The surface this binder covers is a short helix and the loops on either side of it, together with part of a nearby strand. It belongs to a 4Fe-4S ferredoxin, iron-sulfur binding protein from Acidithiobacillus, and the sequence used here may be a single domain of that protein. The binder is an antibody Fv, made of a heavy and a light variable domain. All structures and binding effects here are computed estimates, and none has been tested by experiment.

Target sequence: MGANDDMDPLLKPQTPMHEQERTPEFTEATAPKGLQHNHRVKAGVWGRLTVLEGALRYCLEDGSGRHWVLRADDSVWIPPDVPHRVEFMGPTRFYLSFWH

Starting binder: VH: EVQLVESGGGLVQPGRSLRLSCTASGFTFSSYIMSWVRQAPGKGLEWVAEINTKSRNYHTEYAESVKGRFTISRDDSKSIVYLQMNSLRTEDTALYYCTRNSYVDSPEGGLPYFIMDVWGKGTTVTVSS VL: DIQMTQSPSSVSASVGDRVTITCRASQSIKSFLNWYQQKPGKAPKLLIYAASNLQSGVPSRFSGSGSGTDFTLTISSLQPEDFASYFCQQDYIKTMTFGGGTKVEME

Computed backbone of the complex, before any changes:
Amino acid sequence: MGANDDMDPLLKPQTPMHEQERTPEFTEATAPKGLQHNHRVKAGVWGRLTVLEGALRYCLEDGSGRHWVLRADDSVWIPPDVPHRVEFMGPTRFYLSFWH
Amino acid sequence: EVQLVESGGGLVQPGRSLRLSCTASGFTFSSYIMSWVRQAPGKGLEWVAEINTKSRNYHTEYAESVKGRFTISRDDSKSIVYLQMNSLRTEDTALYYCTRNSYVDSPEGGLPYFIMDVWGKGTTVTVSS
Amino acid sequence: DIQMTQSPSSVSASVGDRVTITCRASQSIKSFLNWYQQKPGKAPKLLIYAASNLQSGVPSRFSGSGSGTDFTLTISSLQPEDFASYFCQQDYIKTMTFGGGTKVEME
């Protein structure tokens, strides 16, 4: 959970959340290419990125330059409507989940 | 007028090298992903390679059929994208198109859609003994 | 990589006919599917993006549908300028792939 320990409180849910949906597991080869570009989660929905193997960099695209490295068993919250992307740091296995 | 003009095609022997160029005009070149797509005579379209913008560290992707042999690069100051083709094979014979890639925000979700919205006329590469 | 299979490989049709072309992906690509038209001797031209959205300047007789693995391009009433080859293309993963194409030719 290392990445979430240092995150801005506004980048984490402040109320209880319930998982509604989960993607299949992806690799760097099978993931939607748009995740490496300017991606957003819908308003009112939080995303959660969970790395199962390998490593990736989760980057905000809000002008702040903030980023975090996620490794196996790390997770990070993706706030609604905040642009972001991932950069793969080698072979990686991960999935996304969406919470209300 | 938005325009892409390819050059550098020709007849080469297998195992040799060739460098294609694509000169762009009429748009802010440095803001777009650029790609190469090829079409063998009488055949369909095959995506070959793409190169991202400076903000994405000029990240490149290649079709498996050319990986390790072809290198895409760009010079933003000259508005040119290149394709260096090494160890050419007869199956590389094709008309090579330069394309501009744009993306459109997704109306159903957050992932953008990618389109090749501008194409050049292509330059012909023939690899033959 | 994601394999894109188009059918038919060719179709003979007359002006005024309804033409339907199909495209199947080897795995779900959701709606990340584009359609291109290529007239003889010309570069391809984008017709439809995101499975069903018409590109600016494309006549309303063209329509696209589908999601997941099965997609369809329909020309509701074929015009003389529509005799061309048509290609689907997925933009879901980083390695983009085209279908093999469908040639629409005059009967």

Numbering runs sequentially along each chain and follows no antibody scheme. At the start, Gly110, Leu111, Pro112 and Phe114 of heavy CDR3 lie along the target stretch from Pro32 to Arg40. Heavy CDR2 reaches target Lys33, His37, Glu61 and Arg85, while light CDR3 meets target Thr30, Pro32 and Lys33. Each round makes one replacement in the parent sequence, meaning the best design so far, and is judged against it.

## Round 1: heavy Gly110

With tryptophan in place of heavy Gly110, the binder is predicted to hold the target less firmly. This CDR3 glycine forms a backbone-to-backbone hydrogen bond with target Arg40, whereas the variant cannot be placed reliably on the target. Glycine permits close approach and unusual backbone angles, and a bulky indole may interfere with either. The glycine stays.

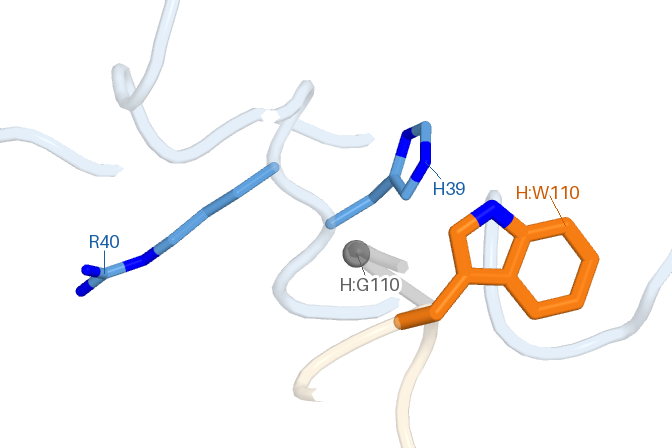
Tryptophan (orange) in place of heavy Gly110 (gray), with the variant laid onto the parent's pose beside target His39 and Arg40 (blue). The close-ups each come from a single predicted structure, whose polar contacts are dashed; the discussion ignores those that don't recur across predictions.

## Round 2: light Lys94

Introduce alanine in place of light Lys94 and what you get is an improvement in predicted binding. The lysine, in CDR3, only grazes target Glu28, Ala29 and Lys33, and alanine keeps just the faint touch on Lys33. Removing a positive charge near that target lysine plausibly relieves repulsion at little cost. Alanine enters the parent sequence.

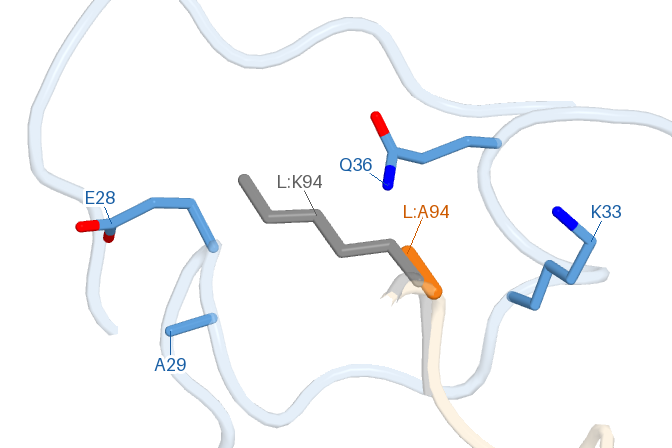
Alanine in place of light Lys94, with target Glu28, Ala29, Lys33 and Gln36.

## Round 3: heavy Tyr103

Predicted affinity for the variant with phenylalanine in place of heavy Tyr103 stays about the same. Either ring at this CDR3 position rests against target His37, which suggests that the tyrosine hydroxyl contributes little. The parent sequence keeps tyrosine.

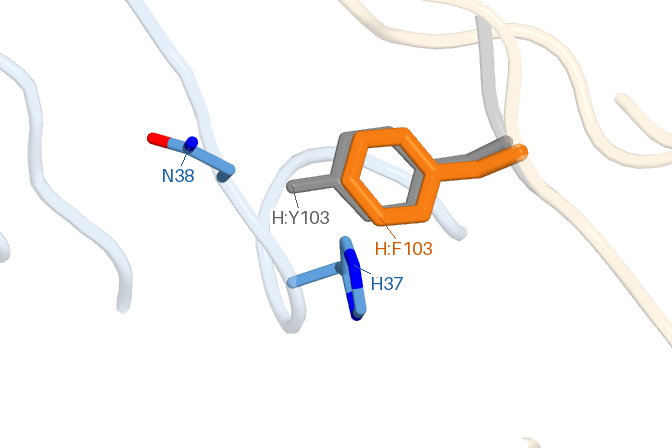
Phenylalanine in place of heavy Tyr103, with target His37 and Asn38.

## Round 4: heavy Ser55

In modelled binding, the variant with tryptophan in place of heavy Ser55 is severely impaired. The backbone of this CDR2 serine hydrogen-bonds to target Arg85, but with tryptophan no dependable bound structure emerges. The large ring may be hard to accommodate where the loop approaches the target's strand. Serine is retained.

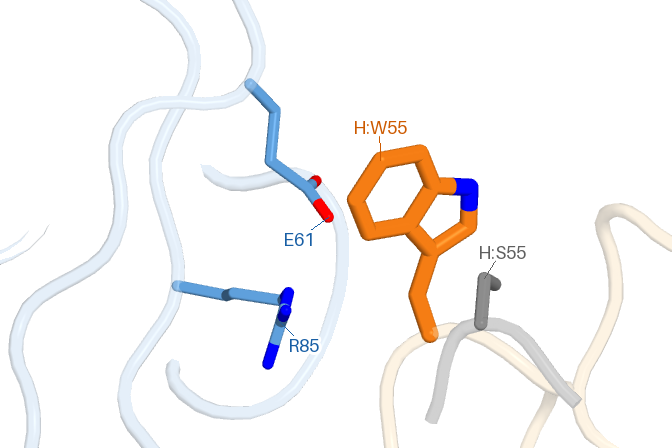
Tryptophan in place of heavy Ser55, with target Glu61 and Arg85.

## Round 5: light Tyr92

Glycine in place of light Tyr92: a far worse binder, by prediction. The CDR3 tyrosine lies against target Pro32, and its backbone hydrogen-bonds to that of target Lys33. The glycine variant has no well-defined position on the target. Aromatic rings stack well on proline, so removing the ring probably costs that packing and may also loosen the backbone that makes the bond. The replacement is dropped.

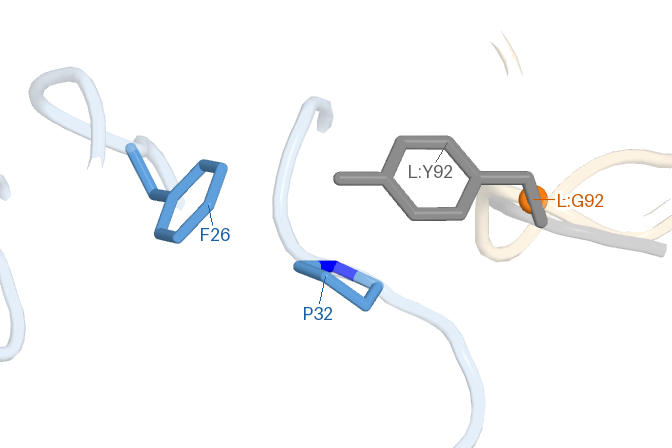
Glycine in place of light Tyr92, laid onto the parent's pose, with target Phe26 and Pro32.

## Round 6: heavy Tyr103

With glutamate in place of heavy Tyr103, the binder is expected to hold the target far less firmly. Where tyrosine leans on target His37, the glutamate variant gives no trustworthy complex to inspect. One possible reason is that a carboxylate here loses surrounding water without finding a compensating partner. The parent sequence is unchanged.

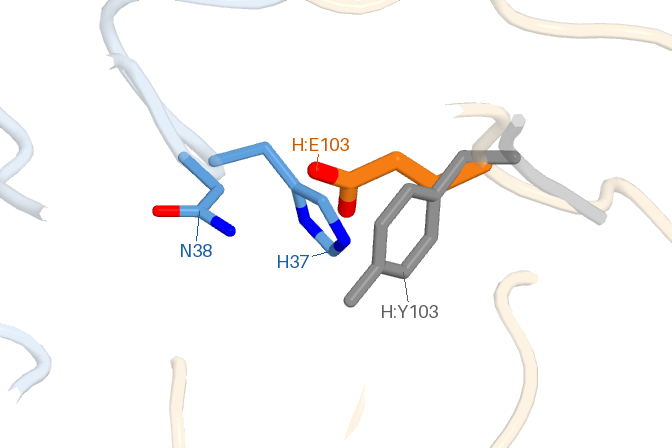
Glutamate in place of heavy Tyr103, laid onto the parent's pose, with target His37 and Asn38.

## Round 7: heavy Tyr103

Put valine in place of heavy Tyr103 and you get an improvement in computed binding. Valine gives up the ring's contact with target His37 and makes no lasting contact of its own. Elsewhere, light Met96 settles against target Lys33, while heavy Arg56 loses its packing on His37 and its hydrogen bond to that residue's backbone.

These contacts do not readily explain the gain. Taken with phenylalanine and glutamate, the result suggests that the position suits an uncharged side chain, and that a compact one may fit the loop better. Valine is carried forward alongside light Ala94.

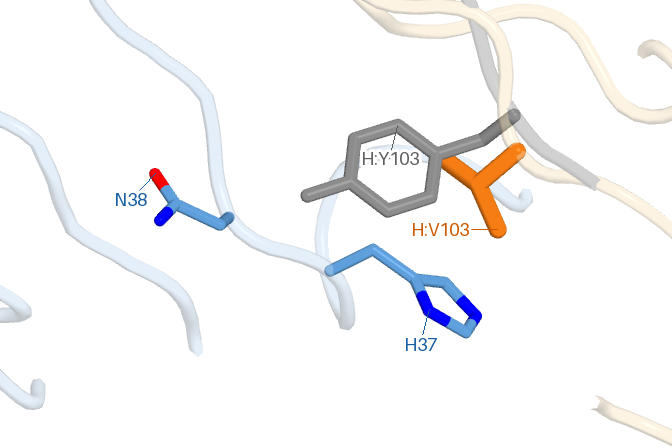
Valine in place of heavy Tyr103, with target His37 and Asn38.

## Round 8: heavy Phe114

Predicted affinity for the variant with tyrosine in place of heavy Phe114 goes down sharply. The CDR3 phenylalanine nestles against target Lys33, Gly34 and His37, and with tyrosine the binder's placement becomes uncertain. Only a hydroxyl has been added, so the site seems to lack either room or a hydrogen-bond partner for it. Phenylalanine stays.

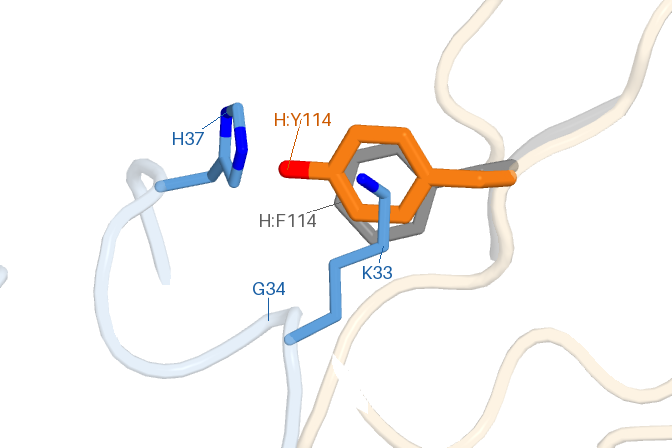
Tyrosine in place of heavy Phe114, laid onto the parent's pose, with target Lys33, Gly34 and His37.

## Round 9: heavy Glu50

Binding-wise, the variant with tryptophan in place of heavy Glu50 is predicted to be greatly impaired. This CDR2 glutamate forms a salt bridge with target Lys33, and the variant yields no convincing complex. Tryptophan both removes the negative charge and adds bulk where the lysine approaches, and either could be responsible. Glutamate is kept.

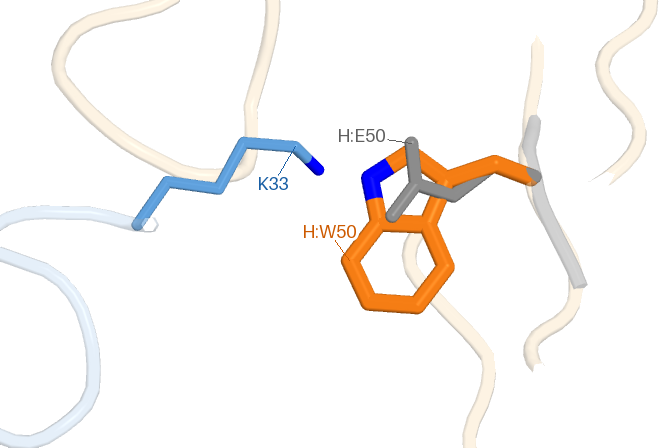
Tryptophan in place of heavy Glu50, laid onto the parent's pose, with target Lys33.

## Round 10: light Asp91

Glutamate in place of light Asp91: a worse binder in the model. Both acids at this CDR3 position merely brush target Lys33, and the variant even gains packing between heavy Val103 and target His37. The contacts leave the decline unexplained, though the longer side chain may fit less well within the antibody. Aspartate remains.

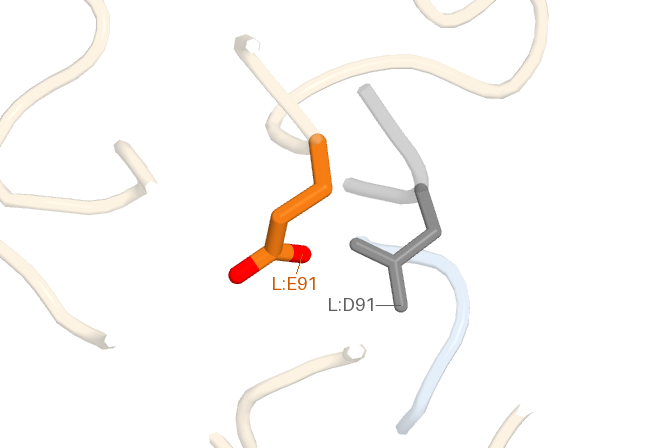
Glutamate in place of light Asp91, with no target residue close enough to be drawn.

## Round 11: heavy Asn101

With glutamate in place of heavy Asn101, the binder is predicted to hold the target more firmly. The CDR3 asparagine has no consistent contact with the target, whereas glutamate makes a salt bridge with target Lys33, already the partner of heavy Glu50. Heavy Arg56 also gains a hydrogen bond to the backbone of target Gln36.

The likely explanation is that glutamate has both the charge and the reach to engage the lysine's ammonium group, which can serve several acceptors at once. Glutamate joins light Ala94 and heavy Val103 in the parent sequence.

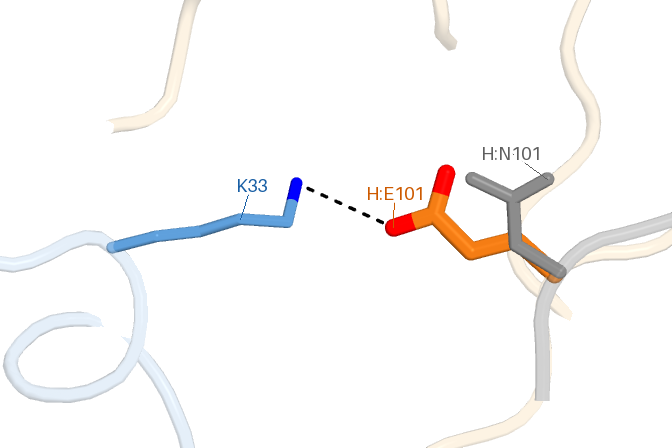
Glutamate in place of heavy Asn101, with target Lys33.

## Round 12: heavy Gly109

Introduce tyrosine in place of heavy Gly109 and the result is a decline in predicted binding. The CDR3 glycine only skims target Arg40, while tyrosine spreads over target Arg40, Val41 and Lys42. Heavy Arg56 moves its hydrogen bond from the backbone of target Gln36 to that of His37. A wider contact need not help, and this one may come at the price of strain in the loop. Glycine stays.

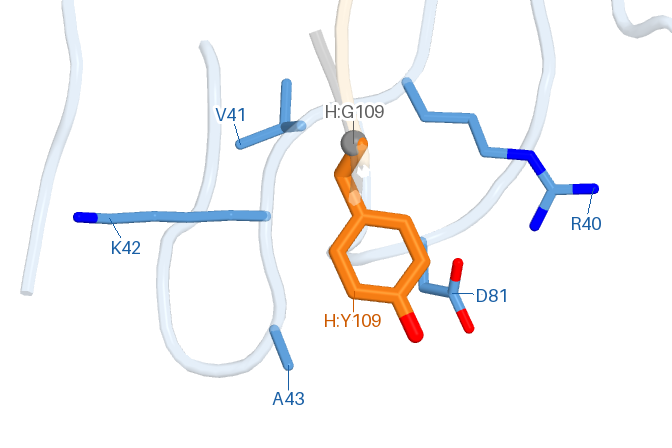
Tyrosine in place of heavy Gly109, with target Arg40, Val41, Lys42, Ala43 and Asp81.

## Round 13: heavy Leu111

Computed affinity for the variant with histidine in place of heavy Leu111 falls steeply. The CDR3 leucine fits among target Pro32, Gly34, Leu35 and His39, and the histidine variant finds no reliable seat. That patch is largely nonpolar, so a flat, polar imidazole is probably a poor substitute for a branched hydrocarbon. Leucine is retained.

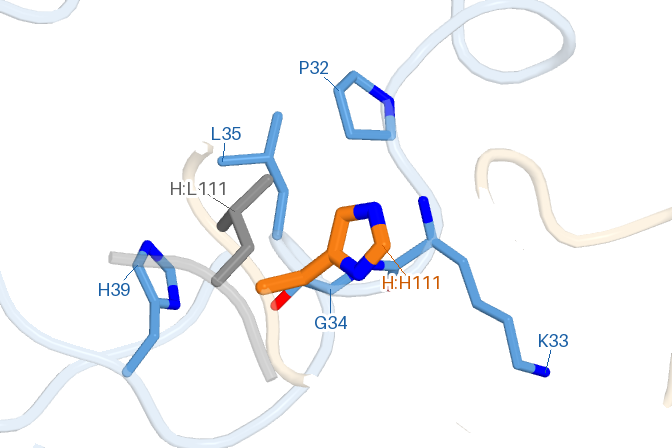
Histidine in place of heavy Leu111, laid onto the parent's pose, with target Pro32, Lys33, Gly34, Leu35 and His39.

## Round 14: heavy Gly109

In predicted binding, the variant with aspartate in place of heavy Gly109 is badly impaired. Glycine lies just within reach of target Arg40, which might seem to invite an acid, yet the variant's bound arrangement is unresolved. Aspartate holds its charge close to the backbone and could disturb the loop beside heavy Gly110 and Leu111. It is not carried forward.

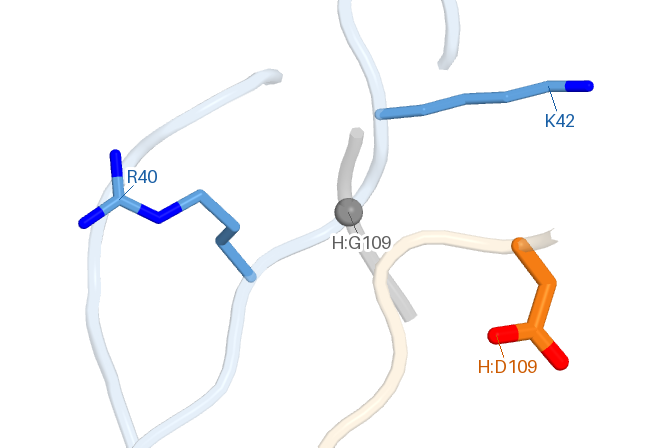
Aspartate in place of heavy Gly109, laid onto the parent's pose, with target Arg40 and Lys42.

## Round 15: heavy Gly109

Glutamate in place of heavy Gly109: essentially no change in expected binding. The light touch on target Arg40 disappears, and glutamate finds no regular partner. Heavy Arg56 trades its hydrogen bond to the backbone of target Gln36 for one to that of His37 and gains a salt bridge with target Glu61, while light Ile93 comes to rest on target Thr30.

Negative charge alone therefore seems unlikely to explain the aspartate result. The extra methylene may let glutamate carry its charge clear of the loop. The parent sequence keeps glycine.

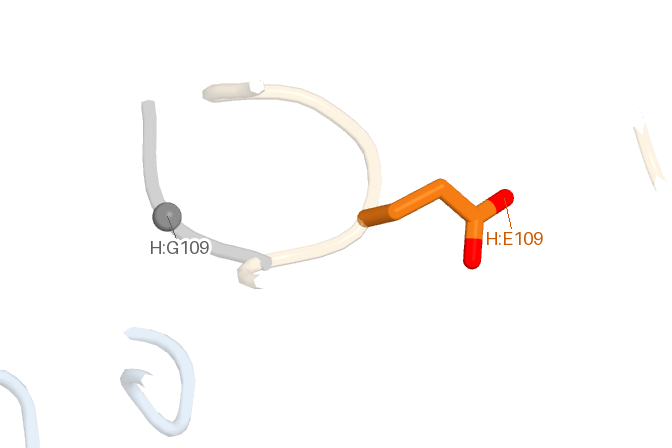
Glutamate in place of heavy Gly109, with the parent laid onto the new pose and no target residue near enough to be drawn.

## Round 16: light Tyr92

With leucine in place of light Tyr92, the modelled binder holds the target much less firmly. The backbone hydrogen bond with target Lys33 survives, but the side chain leaves target Pro32 for Pro24 and Phe26, and the binder shifts. Heavy His59 now meets target Gln36, heavy Leu111 reaches target Thr23, and the backbone of heavy Glu108 hydrogen-bonds to target His100. Meanwhile, heavy Arg56 parts from the like-charged target Arg85, and heavy Asn57 loses its hydrogen bond to target Glu87.

Together with the glycine result, this suggests that the aromatic ring on Pro32 helps set the binder's orientation. Tyrosine stays.

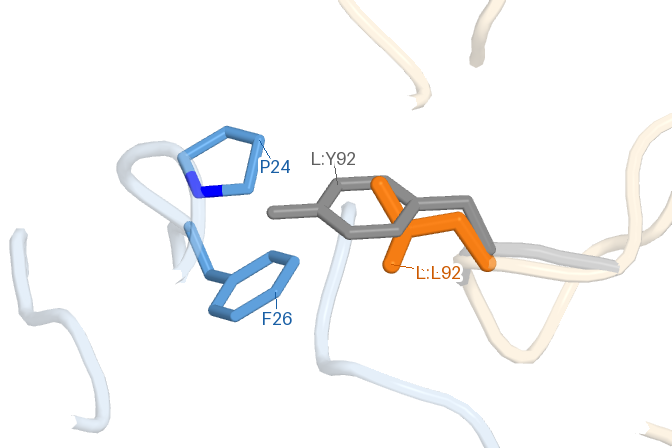
Leucine in place of light Tyr92, with the parent laid onto the new pose beside target Pro24 and Phe26.

## Round 17: heavy Ser55

Put aspartate in place of heavy Ser55 and you get no appreciable shift in predicted binding. In the current parent sequence, serine makes only glancing contact with target Arg85, and aspartate does the same. Heavy Ile33 gains packing on target His37 and heavy Arg56 a salt bridge with target Glu61, without net benefit. Set beside the tryptophan variant, this hints that size matters more here than charge. Serine is kept.

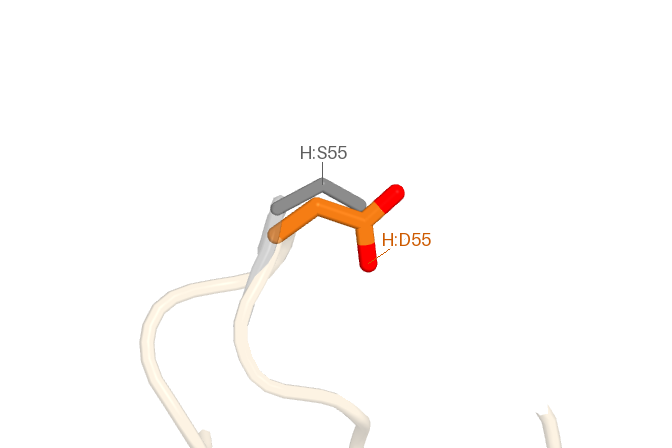
Aspartate in place of heavy Ser55, with no target residue close enough to be drawn.

## Round 18: light Met96

Predicted affinity for the variant with leucine in place of light Met96 stays roughly level. Both side chains at this CDR3 position lie against target Lys33, so a nonpolar group of about this size appears sufficient. Methionine remains.

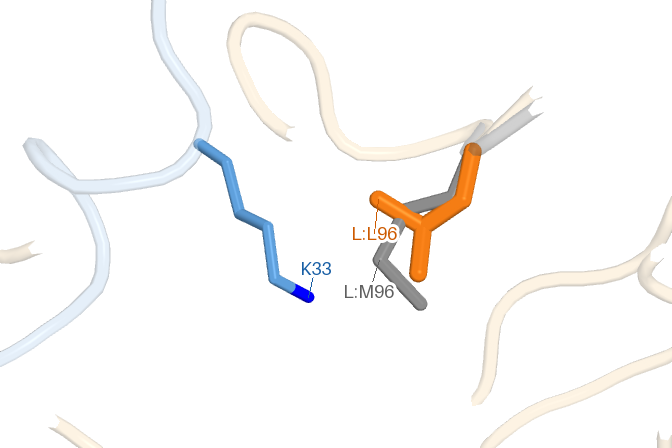
Leucine in place of light Met96, with target Lys33.

## What the predictions favor

The best design of the series carries alanine in place of light Lys94, valine in place of heavy Tyr103 and glutamate in place of heavy Asn101. Its predicted binding is far better than that of the starting binder, and its interface is modelled with confidence.

Final binder: VH: EVQLVESGGGLVQPGRSLRLSCTASGFTFSSYIMSWVRQAPGKGLEWVAEINTKSRNYHTEYAESVKGRFTISRDDSKSIVYLQMNSLRTEDTALYYCTRESVVDSPEGGLPYFIMDVWGKGTTVTVSS VL: DIQMTQSPSSVSASVGDRVTITCRASQSIKSFLNWYQQKPGKAPKLLIYAASNLQSGVPSRFSGSGSGTDFTLTISSLQPEDFASYFCQQDYIATMTFGGGTKVEME

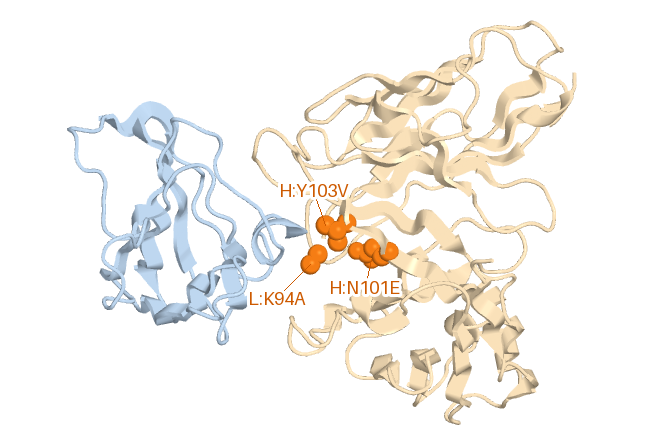
The whole final complex, with the target in pale blue, the binder in pale orange and the side chains that differ from the start as orange spheres.

The predictions favor a binder organized around target Lys33. Glutamates at heavy 50 and 101 pair with its charge, while heavy Phe114 and a methionine or leucine at light 96 pack against it. Nearby, alanine is preferred to lysine at light 94, and aspartate to glutamate at light 91.

Around this center, they favor closely fitted nonpolar groups: light Tyr92 on target Pro32, heavy Leu111 among target Pro32, Gly34, Leu35 and His39, and heavy Pro112 and Phe114 over target Gly34. Hydrogen bonds complete the interface, linking heavy Gly110 to target Arg40, heavy Arg56 to target Gln36 and heavy Asn57 to target Glu87. At heavy 103, compact, uncharged valine fares best of the residues tried.

The changes to avoid, by these predictions, are large aromatics at heavy 50, 55, 109 and 110, aspartate at heavy 109, glutamate at heavy 103, added polarity at heavy 111 or 114, and loss of the ring at light 92.